The target was a bacterial addiction module antidote protein, and the binder was a nanobody (VHH). The site lay almost entirely on the target's helices and mixed aliphatic and aromatic side chains with polar and charged ones.

Target sequence: MNIKKILKNTGDYKANLFRRIQNPCFSKIYLETAFEEYQKDGDTKPLLLAMRDVAEAQGGIGKLAKKTSINRQHLYDVLANKHNPKLDNWLNILSALGFKIKLERATN

Starting nanobody: EVQLVESGGGVVQPGGSLRLSCAASGSSIDLYNMYWYRQAAGIERELIATIYFNGKIKYVDSVKGRFTISRDNSENTMYLQMNSLRAEDTGLYYCAALRFLGGSVSEYWGQGTLVTVSS

Folding the sequences together gives this model.
């Protein structure tokens, strides 16, 4: 498939994505999709980068650092996949991004 | 990951209409740029219509004014309304989806639905 051609034709994709993520319904779908993909492959990198995308759309990493009381440089490193964050940090970051965690039973 | 299943193909006379559906499962189509391609026998697969995740729509000239792409996010389904069909529209019609997520790019295809325009 011509993925390089498709990418060439997407224009201002990243800017449009960030505008769309500012919408709460879309950001929920965006992060849910990232978590679903993580559950399939165990790769934290796309998930952490998706959280970074949401943080950038909400005013940037500096604003998130203030909300979480996490050191700004540490937060940058976590969201750049340089460290695998502890559960407390995952929950703190998600809460600061405006999300609550609910469990959904897996369908067979 | 998303699974795409096309339907609505069939045999129709010239000048007739068909409505193709591309039902998506496993993920919401909100995140996806969605595409219709077609392939006549012995010819390279041709992009004919695009609906971007932000709602913007594009058509190739050969179908503009005759075909209408749309989607219904509540049904997780994309559509192609094909009017004023011609013999040259005969072919296998595919839906495709492209998603960017956390710097990753993913591409998904359906298996196709056959459209035959003949008298």

All structures and binding effects described here were computed, and none was measured. Residues are numbered sequentially along each chain, without an antibody numbering scheme.

In the starting model, the nanobody's CDR1 lay against target F26, I29, Y30 and T33, while CDR2 reached the area around target R20. CDR3 spanned the site from target I3 to E37. Each variant was built on and compared with the template, meaning the best design up to that point. All replacements were in the binder.

## Variant 1: L31W and R99H

In the predictions, L31W with R99H was a loss for binding. In the template, L31 of CDR1 nestled among target F26, I29, Y30 and T33, and R99 of CDR3 formed a salt bridge with target E37. The variant could not be placed reliably. Tryptophan may have been too bulky, and the shorter, mostly neutral histidine a poor partner for glutamate, but their effects could not be separated.

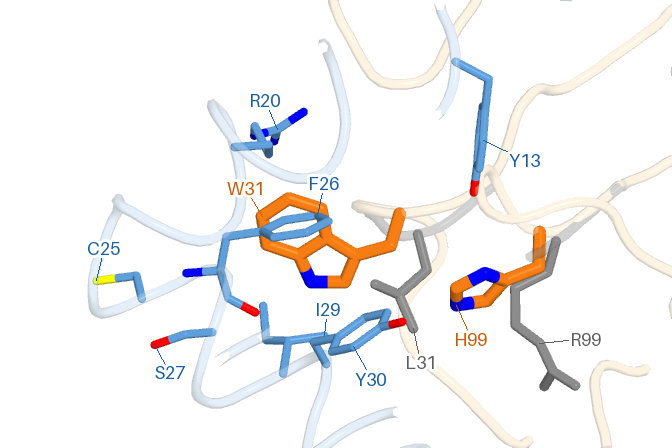
L31W and R99H overlaid on the template's pose near target Y13, F26, I29 and Y30, with old side chains gray, new ones orange and target residues blue. Throughout, dashed lines are the polar contacts of just the one model drawn; only those that persist from model to model count as bonds in the text.

## Variant 2: D30W and R99H

For the binder carrying D30W and R99H, predicted association was disfavored relative to the template. D30 in CDR1 had rested against target I29, and no dependable pose showed where the tryptophan went. Sharing R99H with the previous variant cast suspicion on disruption of the salt bridge to target E37, although histidine was never tested alone.

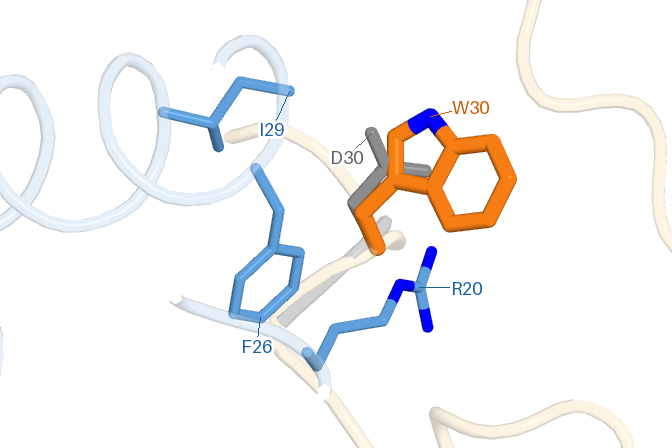
D30W overlaid on the template's pose beside target R20, F26 and I29.

## Variant 3: S104V and E107L

After S104V and E107L, the binder showed a computed gain in affinity and became the template. Both positions lay in CDR3. S104 had only grazed target P46, whereas valine packed against it. E107 had brushed target M1, I3 and I6, whereas leucine settled onto I3 and I6. Binder Y52 also gained contact with target T10. Nonpolar side chains probably suited these hydrophobic surfaces better than a hydroxyl or carboxylate, which are costly to remove from water, though the credit belonged to the pair.

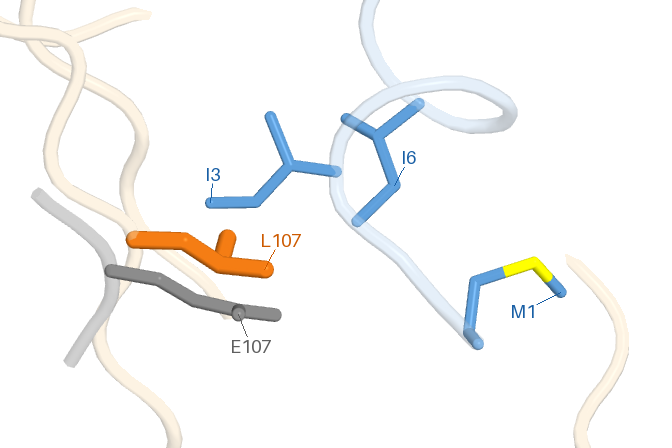
E107L with target M1, I3 and I6.

## Variant 4: G102R

As modelled, G102R was a large loss for binding. G102 in CDR3 had made a backbone hydrogen bond to target Y30, and the arginine variant gave no trustworthy pose. Glycine lets a loop approach closely and adopt conformations difficult for other residues, so a long side chain may have crowded the target or distorted the loop.

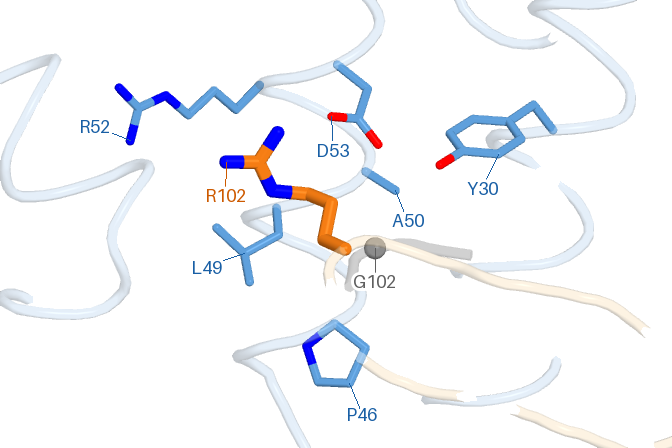
G102R overlaid on the template's pose among target Y30, P46, L49, A50 and D53.

## Variant 5: F53T and F100M

With F53T and F100M, predicted association was favored over the template, and both replacements were carried forward. In CDR2, F53 had touched target Y13, N16, L17 and R20. Threonine kept Y13 and R20 and made a backbone hydrogen bond to R20, as phenylalanine had in the starting model. In CDR3, F100 had lain against target Y13, K14 and L17. Methionine kept Y13 and K14 but lost a backbone hydrogen bond to Y13.

Elsewhere, binder D30 exchanged its contact with target I29 for a salt bridge with target R20. Binder S28 and Y52 reached target I29 and D12, respectively, while binder Y35 and Y37 left target I6 and M1. Removing the rigid rings may have let the loops settle differently, but these mixed changes did not clearly explain the gain.

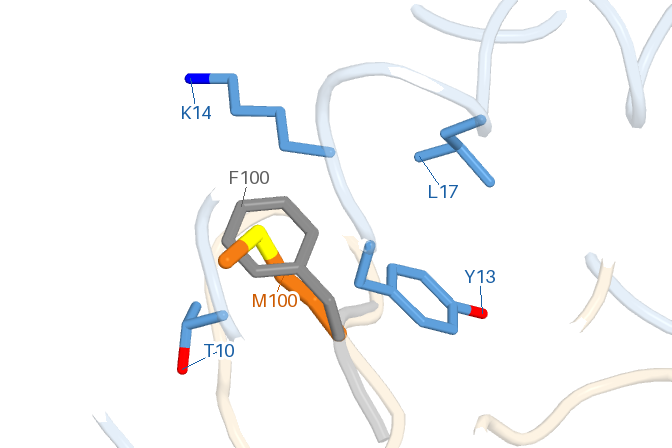
F100M with target T10, Y13, K14 and L17.

## Variant 6: L31N and G102L

After L31N and G102L, computed affinity fell far below the template's. Binder L31 had covered target F26, I29, Y30 and T33, with its backbone bonded to target Y13, while the G102 backbone bonded to target Y30. The new arrangement was uncertain. A polar amide in a largely hydrophobic patch could have been responsible, as could added bulk at the glycine.

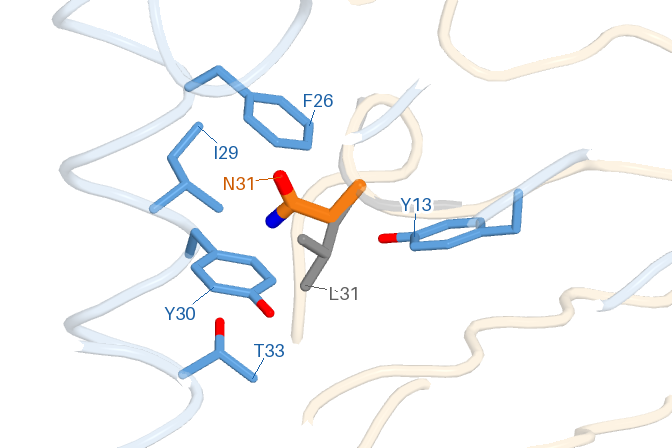
L31N overlaid on the template's pose among target Y13, F26, I29, Y30 and T33.

## Variant 7: Y52G and L101A

Together, Y52G and L101A were a heavy predicted loss for binding. Y52 in CDR2 had leaned on target D12 and hydrogen-bonded to it, and L101 in CDR3 had packed against target Y30 and T33. No reliable complex emerged. Both replacements removed most or all of a side chain, probably leaving too little to cover those surfaces.

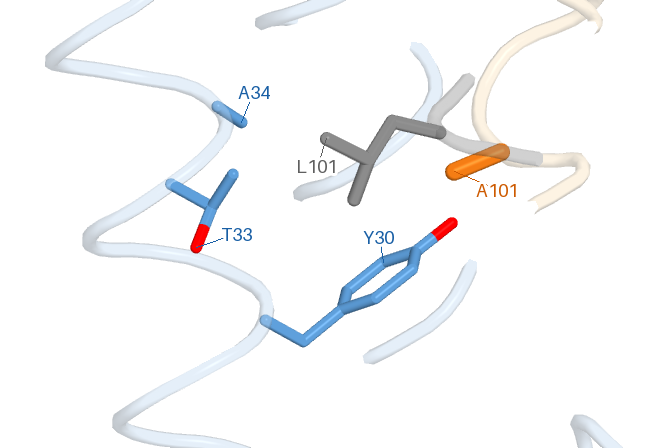
L101A overlaid on the template's pose beside target Y30, T33 and A34.

## Variant 8: R99S and L107F

For the binder carrying R99S and L107F, modelled association was strongly disfavored relative to the template. Binder R99 had paired with target E37 and touched target Y13, while binder L107 sat on target I6. The variant's contacts could not be assigned. Serine could not supply a salt bridge, and phenylalanine, though hydrophobic, may have fitted less well than leucine.

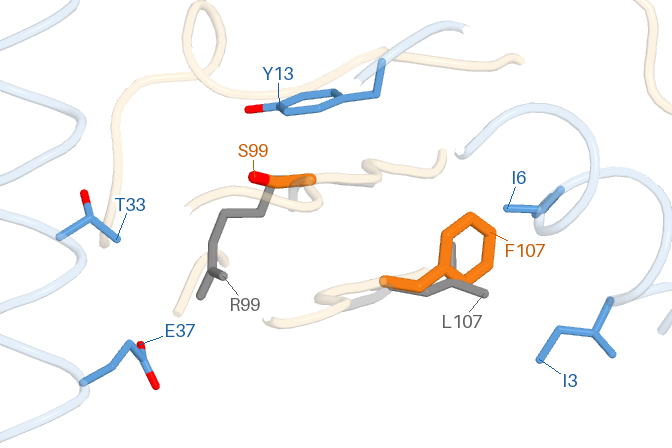
R99S and L107F overlaid on the template's pose with target I3, I6, Y13, T33 and E37.

## Variant 9: S27M and G102E

After S27M and G102E, the binder showed a large loss in predicted affinity. S27 in CDR1 had only skimmed target T33, whereas G102 had held the backbone bond to target Y30. No pose was convincing. The glycine replacement was the likelier cause: positive, nonpolar and negative side chains there had all accompanied large losses, suggesting a constraint on space or backbone shape.

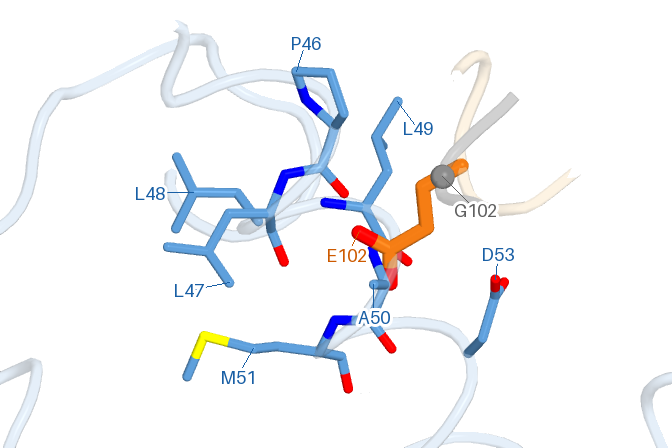
G102E overlaid on the template's pose near target P46, L49, A50 and D53.

## Variant 10: N33I

In the calculations, N33I was a gain for binding, and it joined the template. This CDR1 position had touched target Y13 as asparagine and packed against target T10 as isoleucine. The branched hydrocarbon plausibly suited the threonine's methyl group and avoided burying an amide.

Binder D30, Y35 and Y37 regained their respective contacts with target I29, I6 and M1. Meanwhile, binder D30 lost its salt bridge to target R20, binder S28 left target I29, and binder E1 lost its backbone bond to target E37. Some of the benefit may therefore have come from a wider adjustment of the interface.

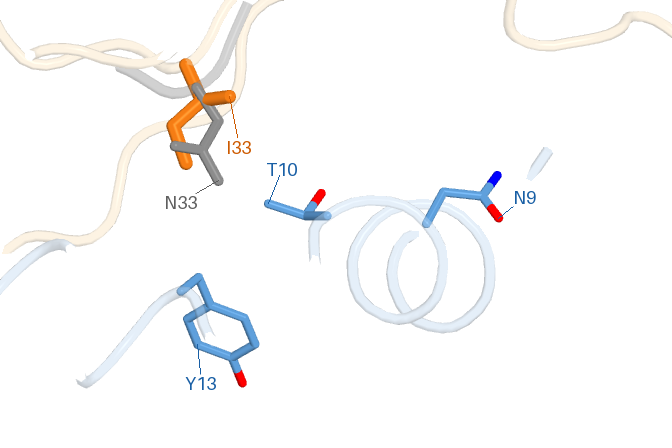
N33I with target N9, T10 and Y13.

## Variant 11: D30S and Y52R

With D30S and Y52R, computed association was much less favorable than for the template. Binder D30 had touched target I29, while binder Y52 lay against target T10 and hydrogen-bonded to its backbone. The variant had no well-defined placement. Arginine may have been a poor substitute for the flat ring and hydroxyl, consistent with the Y52G variant, but neither case isolated position 52.

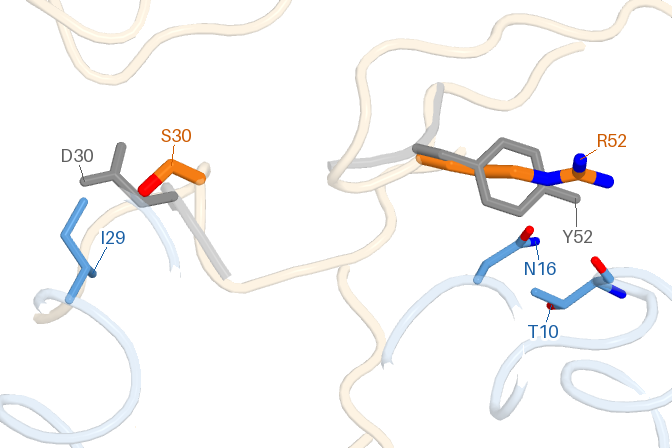
D30S and Y52R overlaid on the template's pose near target T10, N16 and I29.

## Variant 12: L101P and V105A

After L101P and V105A, expected affinity dropped sharply relative to the template. Within CDR3, L101 had packed against target Y30, T33 and A34, while V105 scarcely reached target I3. The binding geometry was unresolved. Proline seemed the likelier cause, since it shortened the side chain's reach and constrained the backbone next to G102.

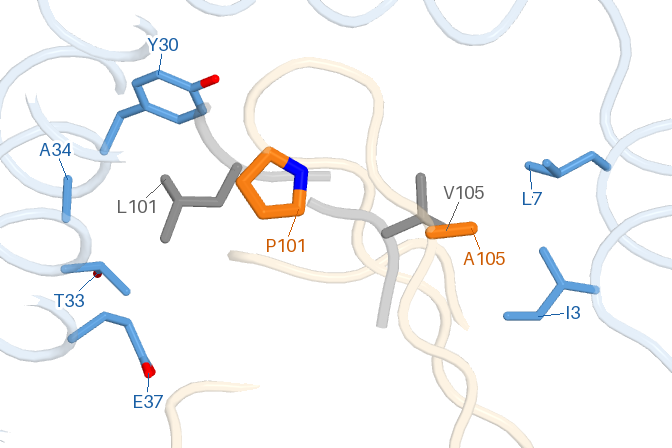
L101P and V105A overlaid on the template's pose near target I3, Y30, T33 and A34.

## Variant 13: L101E

On its own, L101E was a large predicted loss for binding. Leucine had covered target Y30, T33 and A34, but glutamate found no stable partner, and the nanobody adopted a different pose. This single replacement tied the effect to position 101, probably because burying a carboxylate against that uncharged patch was too costly.

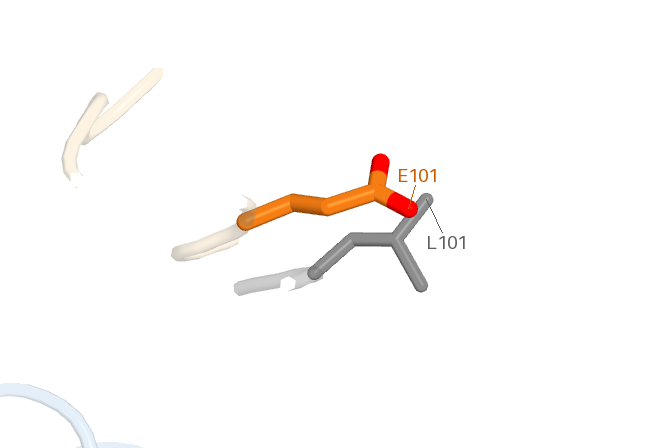
L101E with the template overlaid on the variant's pose and no target residue within drawing range.

## Variant 14: R99K and L101S

For the binder carrying R99K and L101S, predicted association was heavily disfavored relative to the template, and the pose again changed. Arginine's salt bridge to target E37 gave way to a glancing lysine contact with target Q39. Serine merely brushed target E32, where leucine had packed against target Y30, T33 and A34. Keeping the positive charge was insufficient in this pair, although lysine alone remained untested.

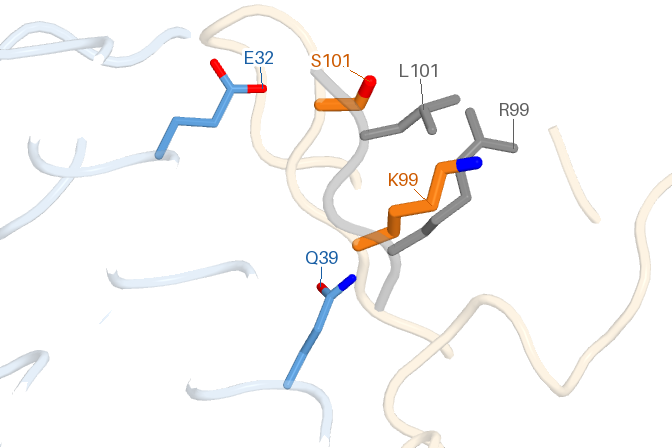
R99K and L101S near target E32 and Q39, with the template overlaid on the variant's pose.

## Variant 15: M100E and L101R

After M100E and L101R, the binder showed a steep loss in modelled affinity. Binder M100 had rested on target Y13, and L101 on target Y30, T33 and A34. The variant's position was too uncertain to define new contacts. Charging these neighboring CDR3 positions probably disrupted their hydrophobic packing.

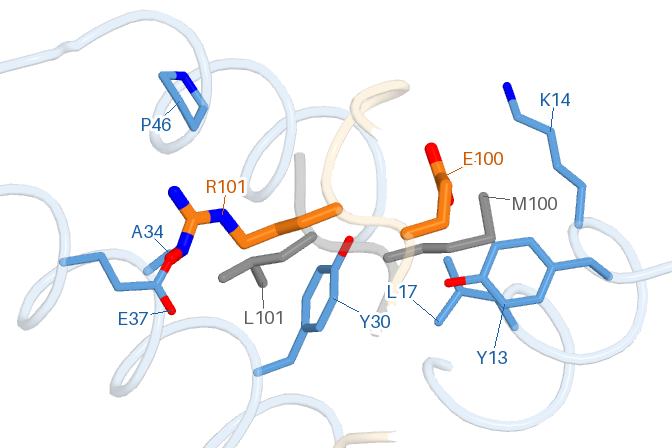
M100E and L101R with target Y13, K14, L17, Y30, A34 and E37.

## Variant 16: L31I and T53S

By prediction, L31I with T53S was a loss for binding. Isoleucine kept leucine's contacts with target F26, Y30 and T33 but missed I29. Serine retained the backbone hydrogen bond to target R20, yet lacked threonine's additional hydrogen bond to R20 and its packing on target F26. Moving a branch and removing a methyl group apparently loosened the fit, though their separate shares were unknown.

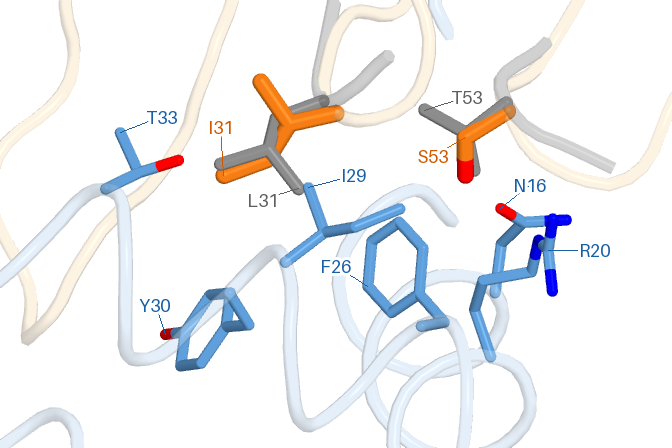
L31I and T53S with target N16, R20, F26, I29, Y30 and T33.

## The resulting design

The best design overall was variant 10, which carried N33I, F53T, F100M, S104V and E107L. It was predicted to bind far better than the starting nanobody, with moderate confidence in its modelled interface.

Final nanobody: EVQLVESGGGVVQPGGSLRLSCAASGSSIDLYIMYWYRQAAGIERELIATIYTNGKIKYVDSVKGRFTISRDNSENTMYLQMNSLRAEDTGLYYCAALRMLGGVVSLYWGQGTLVTVSS

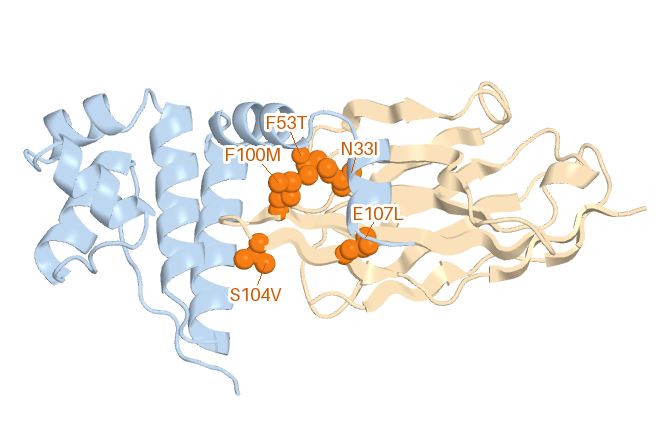
The whole final complex, with the target pale blue, the binder pale orange and side chains differing from the start as orange spheres.

## What the predictions favored

The predictions favored closely fitted hydrophobic side chains across the target's helices. Binder L101 on target Y30, T33 and A34 had the strongest support, along with glycine at 102, whose backbone bonded to target Y30. Leucine was also preferred at binder position 31 against target F26, I29, Y30 and T33, and isoleucine at 33 against target T10. Binder V104 and L107, covering target P46 and the I3 and I6 patch, were favored as a pair, as were T53 at target R20 and M100 at target Y13.

The preferred polar contacts were binder R99 with target E37, binder Y52 with the backbone of target T10, and binder T53 with target R20. Evidence for these, as for L31, came only from paired replacements.

The predictions argued most strongly against adding a side chain at binder position 102 or putting a charged, small or proline residue at 101. They also discouraged giving up R99 or Y52, or changing the size, shape or polarity of L31.